# Fitting a minibinder to a sigma-70 family factor

The starting design is an 80-residue helical minibinder that has no well-defined placement on its target, a sigma-70 family RNA polymerase sigma factor. All structures and binding outcomes here are computed predictions, with no experimental measurement behind them.

Target sequence: MSAFRQSVEAMIPALRRYARALTRDADAADDLVQDTLVRALRSERLFLGGDVRSWLYTILTNLNKNRRRSLARRPQFTQLTENNPDASGTEAEGRDIERALSTLVEEQRSVLLLVMLEGMSYREVADIQGVPIGTVMSRLARARAHVKASLEGERPALRRVK

Starting binder: MSEEEREEIIREMDKLLKEIHRFALSLAKGGSGGPEEPMEAFRKRLKKKLSDEELRQFLDELVEEFEIKYELFKYFYREE

Co-folded model of the target and the binder:
Amino acid sequence: MSAFRQSVEAMIPALRRYARALTRDADAADDLVQDTLVRALRSERLFLGGDVRSWLYTILTNLNKNRRRSLARRPQFTQLTENNPDASGTEAEGRDIERALSTLVEEQRSVLLLVMLEGMSYREVADIQGVPIGTVMSRLARARAHVKASLEGERPALRRVK
Amino acid sequence: MSEEEREEIIREMDKLLKEIHRFALSLAKGGSGGPEEPMEAFRKRLKKKLSDEELRQFLDELVEEFEIKYELFKYFYREE
């Protein structure tokens, strides 16, 4: 097994975690990860070196954009997605962060996850999203403010103010 | 604000930065090396001479970052 393929395989858990968080749909996430892996392995010769993580996240992000466009073209005559979002809120502990993630604009959710969960630099995320680094910084700031508002009032335990 | 109070706030901010840094390294080690560019930005601001308001603002920002990372970690990693 080549070093490239070993690096791709090692990334599967992170790709799965990111895809699930980004799409908030386990089946869509599994499809995205599978499609990302197929695209990456078929495009091995197009990998010019550098960080395979950034390359894989770029592939996944672009595939998700295509998925979203395909879904947006479908008529919304089912309207099942308008049903009670809080009806699935059976776990009180995760409700605030889950709600915060689900109500973020996807570009902001992606930046938040890539930077704060997956540990990527601002420059890496700018490359993944295809935007200037300043756009990444503003998206992150808005995402952090959104999440903070969703978590408000529950946990000041880490605040050290005299 | 006395000089002693100011130095204590700076010490508390330094402790929080180290804690956040260790937390971020733990995540990166599991998922491969993500620094800490936000942490470096906070540390750079801390080295500047800051007003009392600016120090409190930096402390609030550090607590916010830690809370957000902690909640994300709880939500996504505890199941794995």

Each round mutates the reference, meaning the best design so far, and is judged against it.

## Round 1: Glu12Tyr and Ser32Trp

Binder Glu12 lies in helix 1 and Ser32 in a loop, and neither has assignable contacts while the binder is unplaced. Scoring of the pair against the target places it level with the reference.

The placement remains uncertain, so two added aromatic rings apparently fail to provide an anchor. Neither is kept.

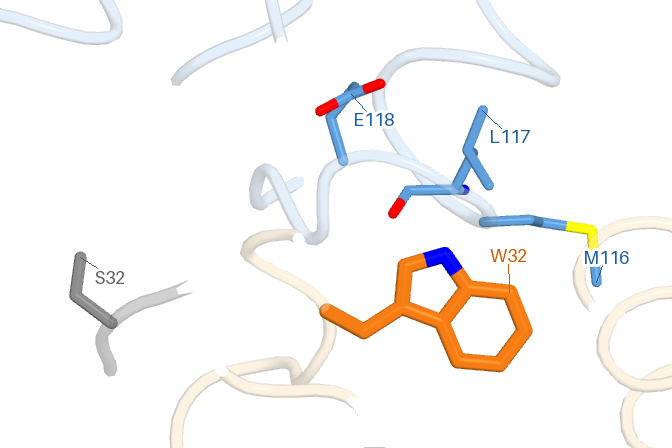
Ser32Trp is shown near target Met116, Leu117 and Glu118, with the old binder laid onto the new pose, the old side chain gray, the new one orange and target residues blue. Dashes in these pictures mark polar contacts in a single prediction; a bond that most other predictions lack is treated as absent in the text.

## Round 2: Glu67Gln

Binder Glu67, in helix 3, also has no known partner. Incorporating glutamine, which removes the charge at similar size, is not expected to alter affinity.

No reliable pose emerges, and the starting design remains the reference.

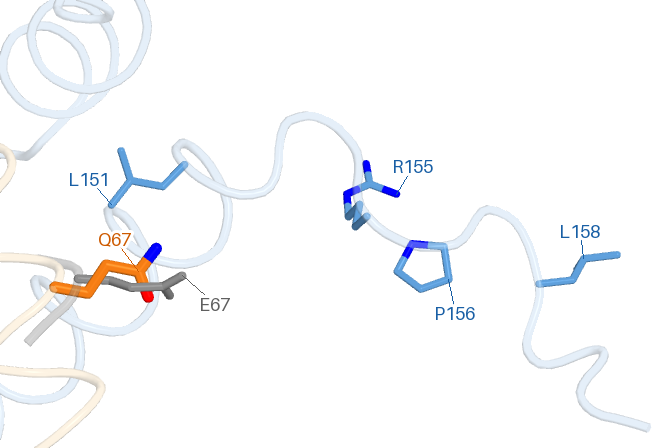
Glu67Gln is shown with target Leu151, Arg155, Pro156 and Leu158.

## Round 3: Glu67Ser

The same glutamate now gives way to a small hydroxyl side chain. I'd call Glu67Ser neutral for predicted binding.

The binder is still unplaced, and the mutation is dropped. These two ties say little about what position 67 would prefer in a settled interface.

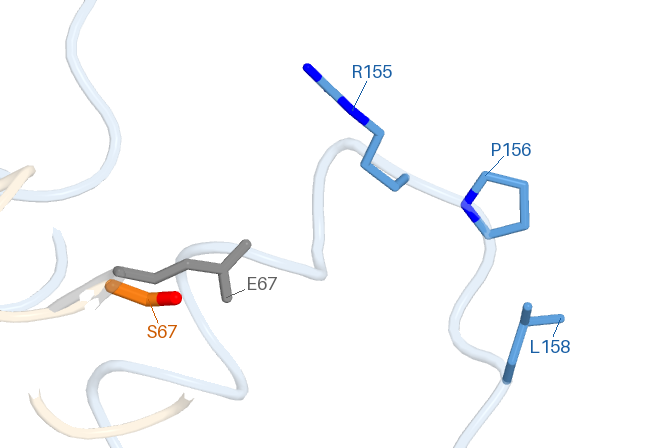
Glu67Ser is shown with target Arg155, Pro156 and Leu158.

## Round 4: Glu65Asp

Binder Glu65, another helix 3 residue without defined contacts, is shortened by one methylene group. When Glu65Asp is modeled, the complex is stabilized.

A definite pose appears, with Asp65 forming a salt bridge to target Arg144. The shorter side chain has fewer ways to rotate and may hold its charge more steadily against the arginine. This variant becomes the reference.

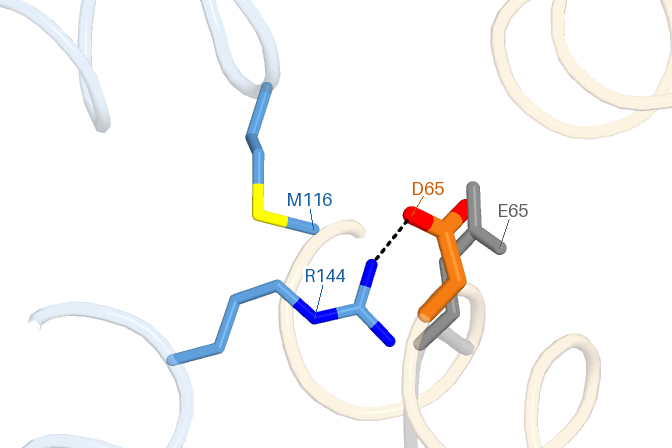
Glu65Asp is shown with target Met116 and Arg144.

## Round 5: Leu72Tyr and Lys74Ala

In helix 3, binder Leu72 nestles against target Ile97, Leu101 and Met116, while Lys74 pairs with target Glu93. Introduced together, Leu72Tyr and Lys74Ala give a predicted affinity that is severely compromised.

The binder loses its defined placement. Tyrosine may be too bulky or polar for the leucine's site, and alanine cannot form the salt bridge, but the two effects cannot be separated. Both mutations are discarded.

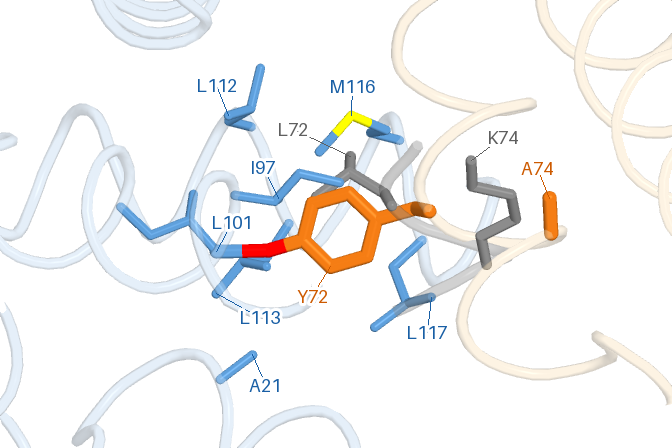
Leu72Tyr and Lys74Ala are shown with target Ala21, Ile97, Leu101, Leu112, Leu113, Met116 and Leu117.

## Round 6: Leu72Lys

Binder Leu72 now changes alone, presenting a charged side chain to the same three nonpolar target residues. Compared with the reference, Leu72Lys produces much looser predicted binding.

Again no dependable pose remains. Burying an ammonium group without a countercharge is costly, and this result, like the tyrosine variant, fits a site that prefers a compact hydrocarbon. Leu72 stays.

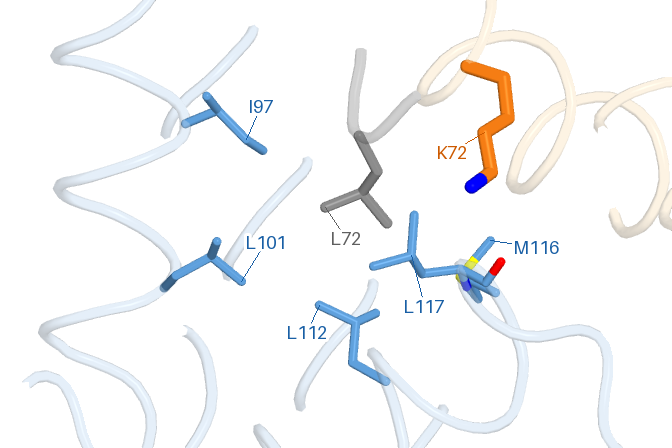
Leu72Lys is laid onto the earlier design's pose, beside target Ile97, Leu101, Leu112, Met116 and Leu117.

## Round 7: Lys69Met

Binder Lys69, in helix 3, rests against target Met116. Scoring of Lys69Met against the target places it far above the reference.

Met69 touches the same residue, and the new contacts arise in helix 1. Binder Asp14 hydrogen-bonds to the backbone of target Tyr122, binder Leu17 meets target Val115, and binder Lys18 pairs with target Glu124. Methionine keeps a long, flexible chain without the charge, which probably suits the nonpolar surface and lets both helices settle. The mutation is carried forward.

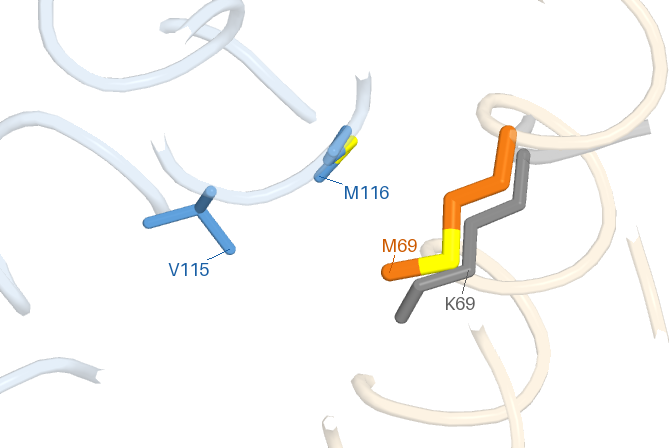
Lys69Met is shown with target Val115 and Met116.

## Round 8: Leu17Ile and Glu61Asp

Binder Leu17 lies against target Val115 and Tyr122. Binder Glu61, in helix 3, engages target Arg144 through packing, a salt bridge and a backbone hydrogen bond. Incorporating Leu17Ile and Glu61Asp is predicted to reduce affinity sharply.

The pose shifts, leaving Ile17 without a stable partner. Asp61 retains only the salt bridge to Arg144 and adds a hydrogen bond to Tyr122. Binder Glu71 and Leu72 gain packing on target Ile97 and Leu112, respectively, but binder Ile10, Met13 and Asp14 lose theirs on Ile133, Tyr122 and Ser121. The loosening of helix 1 likely explains the decline, though neither mutation can be singled out. Neither is kept.

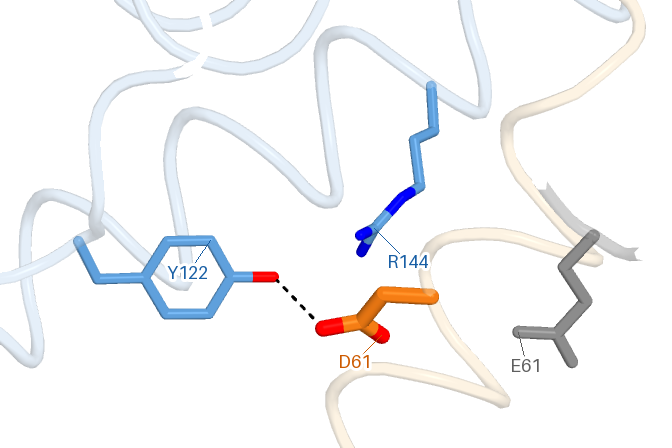
Glu61Asp is shown with target Tyr122 and Arg144, with the old binder laid onto the new pose.

## Round 9: Leu17Ala and Ile68Thr

Binder Leu17, the partner of target Val115 and Tyr122, changes along with helix 3 residue Ile68, which touches target Met116, Arg144 and Val147. I'd call this pair a loser for predicted binding.

Ala17 reaches only Tyr122 and Thr68 only Met116, while binder Met13 parts from Tyr122. Reduced nonpolar contact is a plausible cause, but its division between the two sites is unknown. The reference stands.

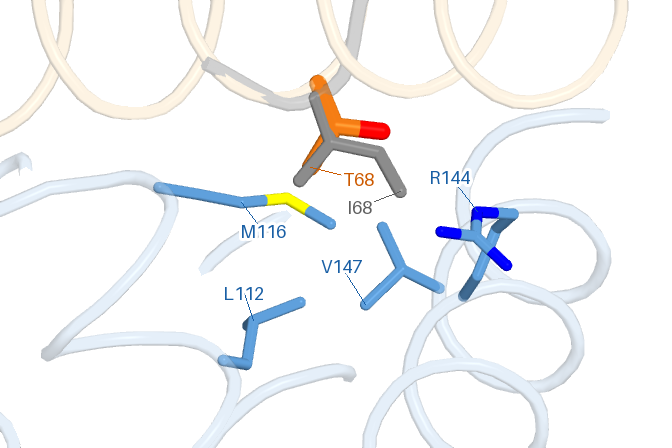
Ile68Thr is shown with target Leu112, Met116, Arg144 and Val147.

## Round 10: Asp65Glu

Binder Asp65, which now touches target Met116 and pairs with Arg144, returns to its original glutamate. When Asp65Glu is modeled, the complex is destabilized.

Glu65 preserves both interactions and adds packing on Arg144, and binder Glu64 gains a salt bridge to that arginine. The contacts therefore do not explain the loss. The result does agree with round 4, suggesting that the shorter acid fits with less strain or less loss of freedom. Asp65 is retained.

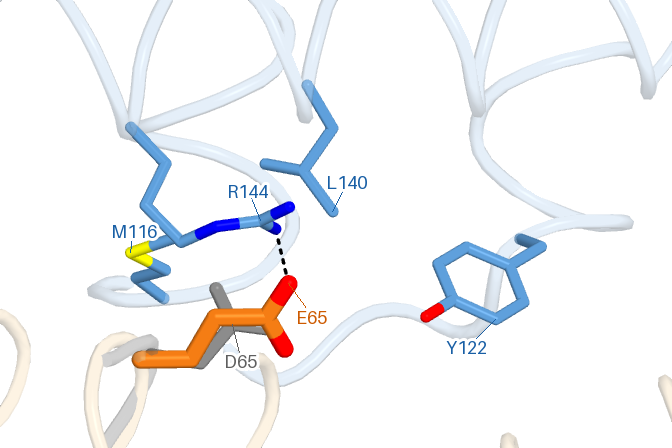
Asp65Glu is shown with target Met116, Tyr122, Leu140 and Arg144.

## Round 11: His21Arg and Glu64Asp

Binder His21, in helix 1, touches target Gly119 and hydrogen-bonds to the backbone of Met116, Leu117 and Gly119. Binder Glu64, in helix 3, leans on target Arg144 and Lys148. Introduced into the binder, His21Arg and Glu64Asp give a predicted affinity that is improved.

Arg21 keeps the Gly119 packing and the bonds to Met116 and Leu117, although it approaches the like charge of target Arg17. Asp64 keeps its packing and adds a salt bridge to Lys148. Binder Lys18 trades its Glu124 bridge for contact with target Ser121, while binder Asp65 and Glu71 gain packing on Arg144 and Ile97, respectively. The new charge pair may help, but neither mutation is tested alone. Both enter the reference.

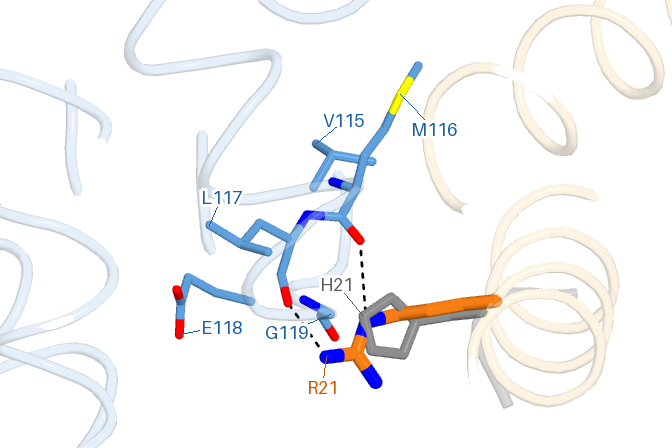
His21Arg is shown with target Val115, Met116, Leu117, Glu118 and Gly119.

## Round 12: Arg6Ala and Tyr75Leu

Binder Arg6, in helix 1, has no lasting contact with the target, whereas Tyr75, in helix 3, covers target Gly94, Ile97 and Glu98. Compared with the reference, Arg6Ala with Tyr75Leu produces equivalent predicted binding.

Ala6 likewise has no partner, and Leu75 touches only Glu98. The ring's wider coverage appears dispensable, at least in this pairing. The reference is unchanged.

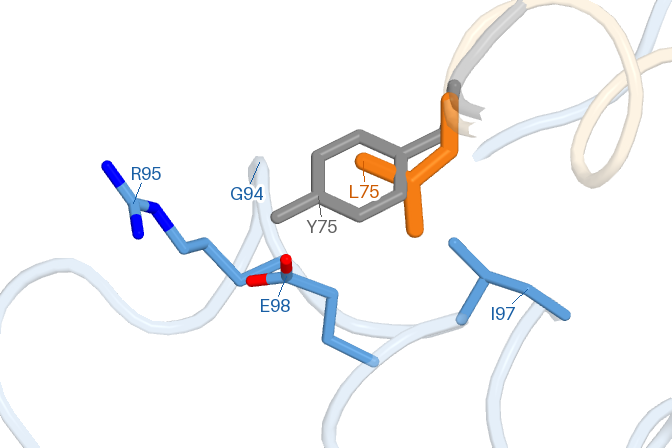
Tyr75Leu is shown with target Gly94, Arg95, Ile97 and Glu98.

## Round 13: Ile10Leu

Binder Ile10, in helix 1, contacts target Ile133. Scoring of Ile10Leu against the target places it level with the reference.

Leu10 also reaches target Tyr122 and Met137, while binder Lys18 loses touch with Ser121. The site seems to accept either isomer, and the broader contact brings no net predicted gain. Ile10 stays.

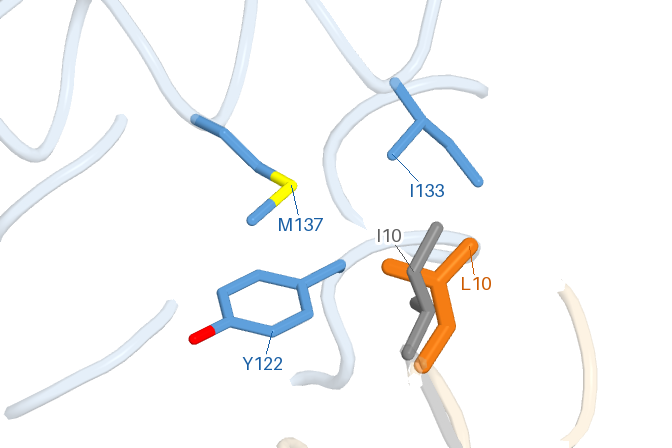
Ile10Leu is shown with target Tyr122, Ile133 and Met137.

## Round 14: Ile10Leu and Arg22Ala

Binder Ile10, beside target Ile133, changes again, now with Arg22, a helix 1 residue lacking a steady target partner. Incorporating both mutations is not expected to alter affinity.

Leu10 touches Ile133 and Met137, and Ala22 stays unengaged. Binder Met13 loses target Met137, and Lys18 again loses Ser121. Given round 13, Arg22 seems to contribute little. Neither mutation is adopted.

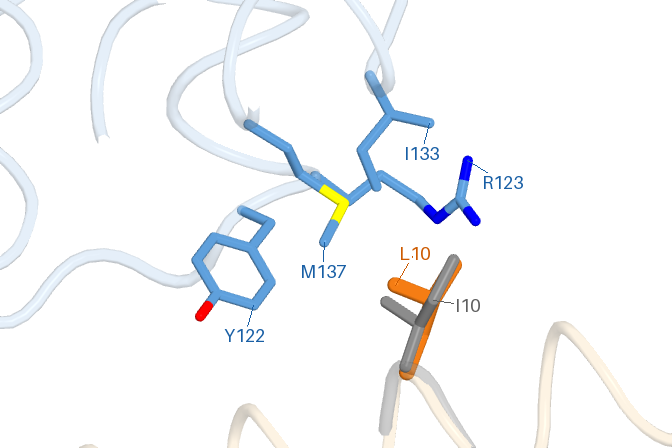
Ile10Leu is shown with target Tyr122, Arg123, Ile133 and Met137.

## Round 15: Leu17Thr

Binder Leu17, packed against target Val115 and Tyr122, is replaced by a smaller, polar residue. I'd call Leu17Thr neutral for predicted binding.

Thr17 hydrogen-bonds to Tyr122, perhaps offsetting its own lost packing and that of binder Met13 on target Tyr122 and Met137. This tolerance cautions against blaming position 17 alone for rounds 8 and 9. The reference keeps its leucine.

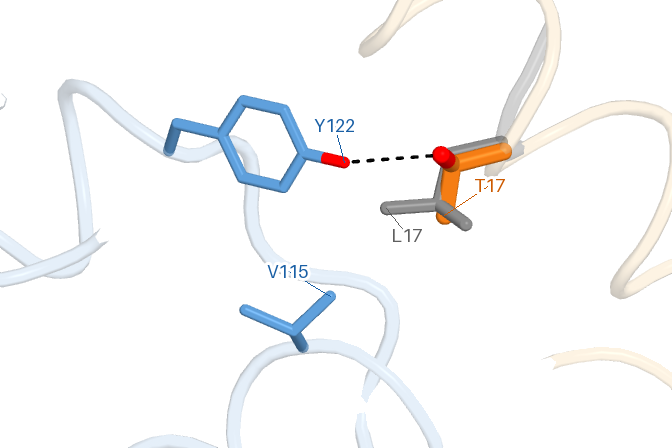
Leu17Thr is shown with target Val115 and Tyr122.

## The resulting design

The best design is that of round 11, carrying His21Arg, Glu64Asp, Glu65Asp and Lys69Met. It has a confidently modeled interface and far better predicted binding than the start.

Final binder: MSEEEREEIIREMDKLLKEIRRFALSLAKGGSGGPEEPMEAFRKRLKKKLSDEELRQFLDELVDDFEIMYELFKYFYREE

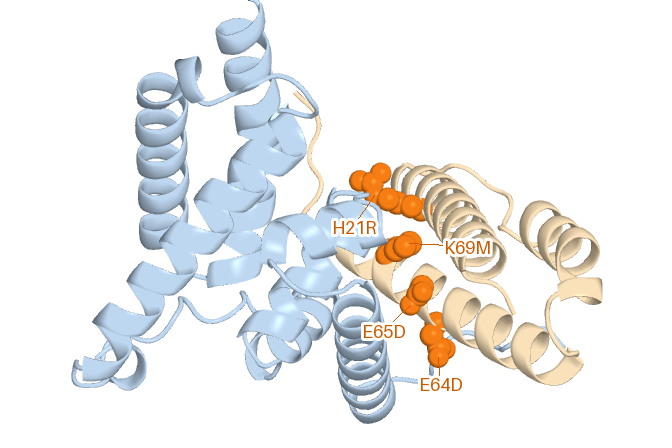
The whole complex shows the target in pale blue, the binder in pale orange and the side chains that differ from the start as orange spheres.

## What this target wants from a binder

The predictions favor a nonpolar center on binder helix 3, with Ile68, Met69 and Leu72 gathered around target Met116. Leu72 also reaches target Ile97, Leu101 and Leu117. Binder Phe73, Phe76 and Tyr77 extend the cover over Leu117, though they are never varied.

Beside this center, the models favor acids facing target Arg144 and Lys148. Binder Glu61 and Asp65 pair with the arginine, and Asp64 and Glu67 with the lysine. The evidence for a short acid is clearest at position 65. Binder Glu71 and Lys74 add bridges to target Arg155 and Glu93, respectively.

Helix 1 supplies a second contact surface. Binder Ile10, Met13 and Leu17 pack along target Val115, Tyr122, Ile133 and Met137, while binder Asp14 and Arg21 hydrogen-bond to the target backbone. Leucine at 10, threonine at 17 and leucine at 75 appear tolerated.

The predictions argue against lysine at binder position 69 or 72 and glutamate at 65. They also disfavor three combinations: Tyr72 with Ala74, Ile17 with Asp61, and Ala17 with Thr68.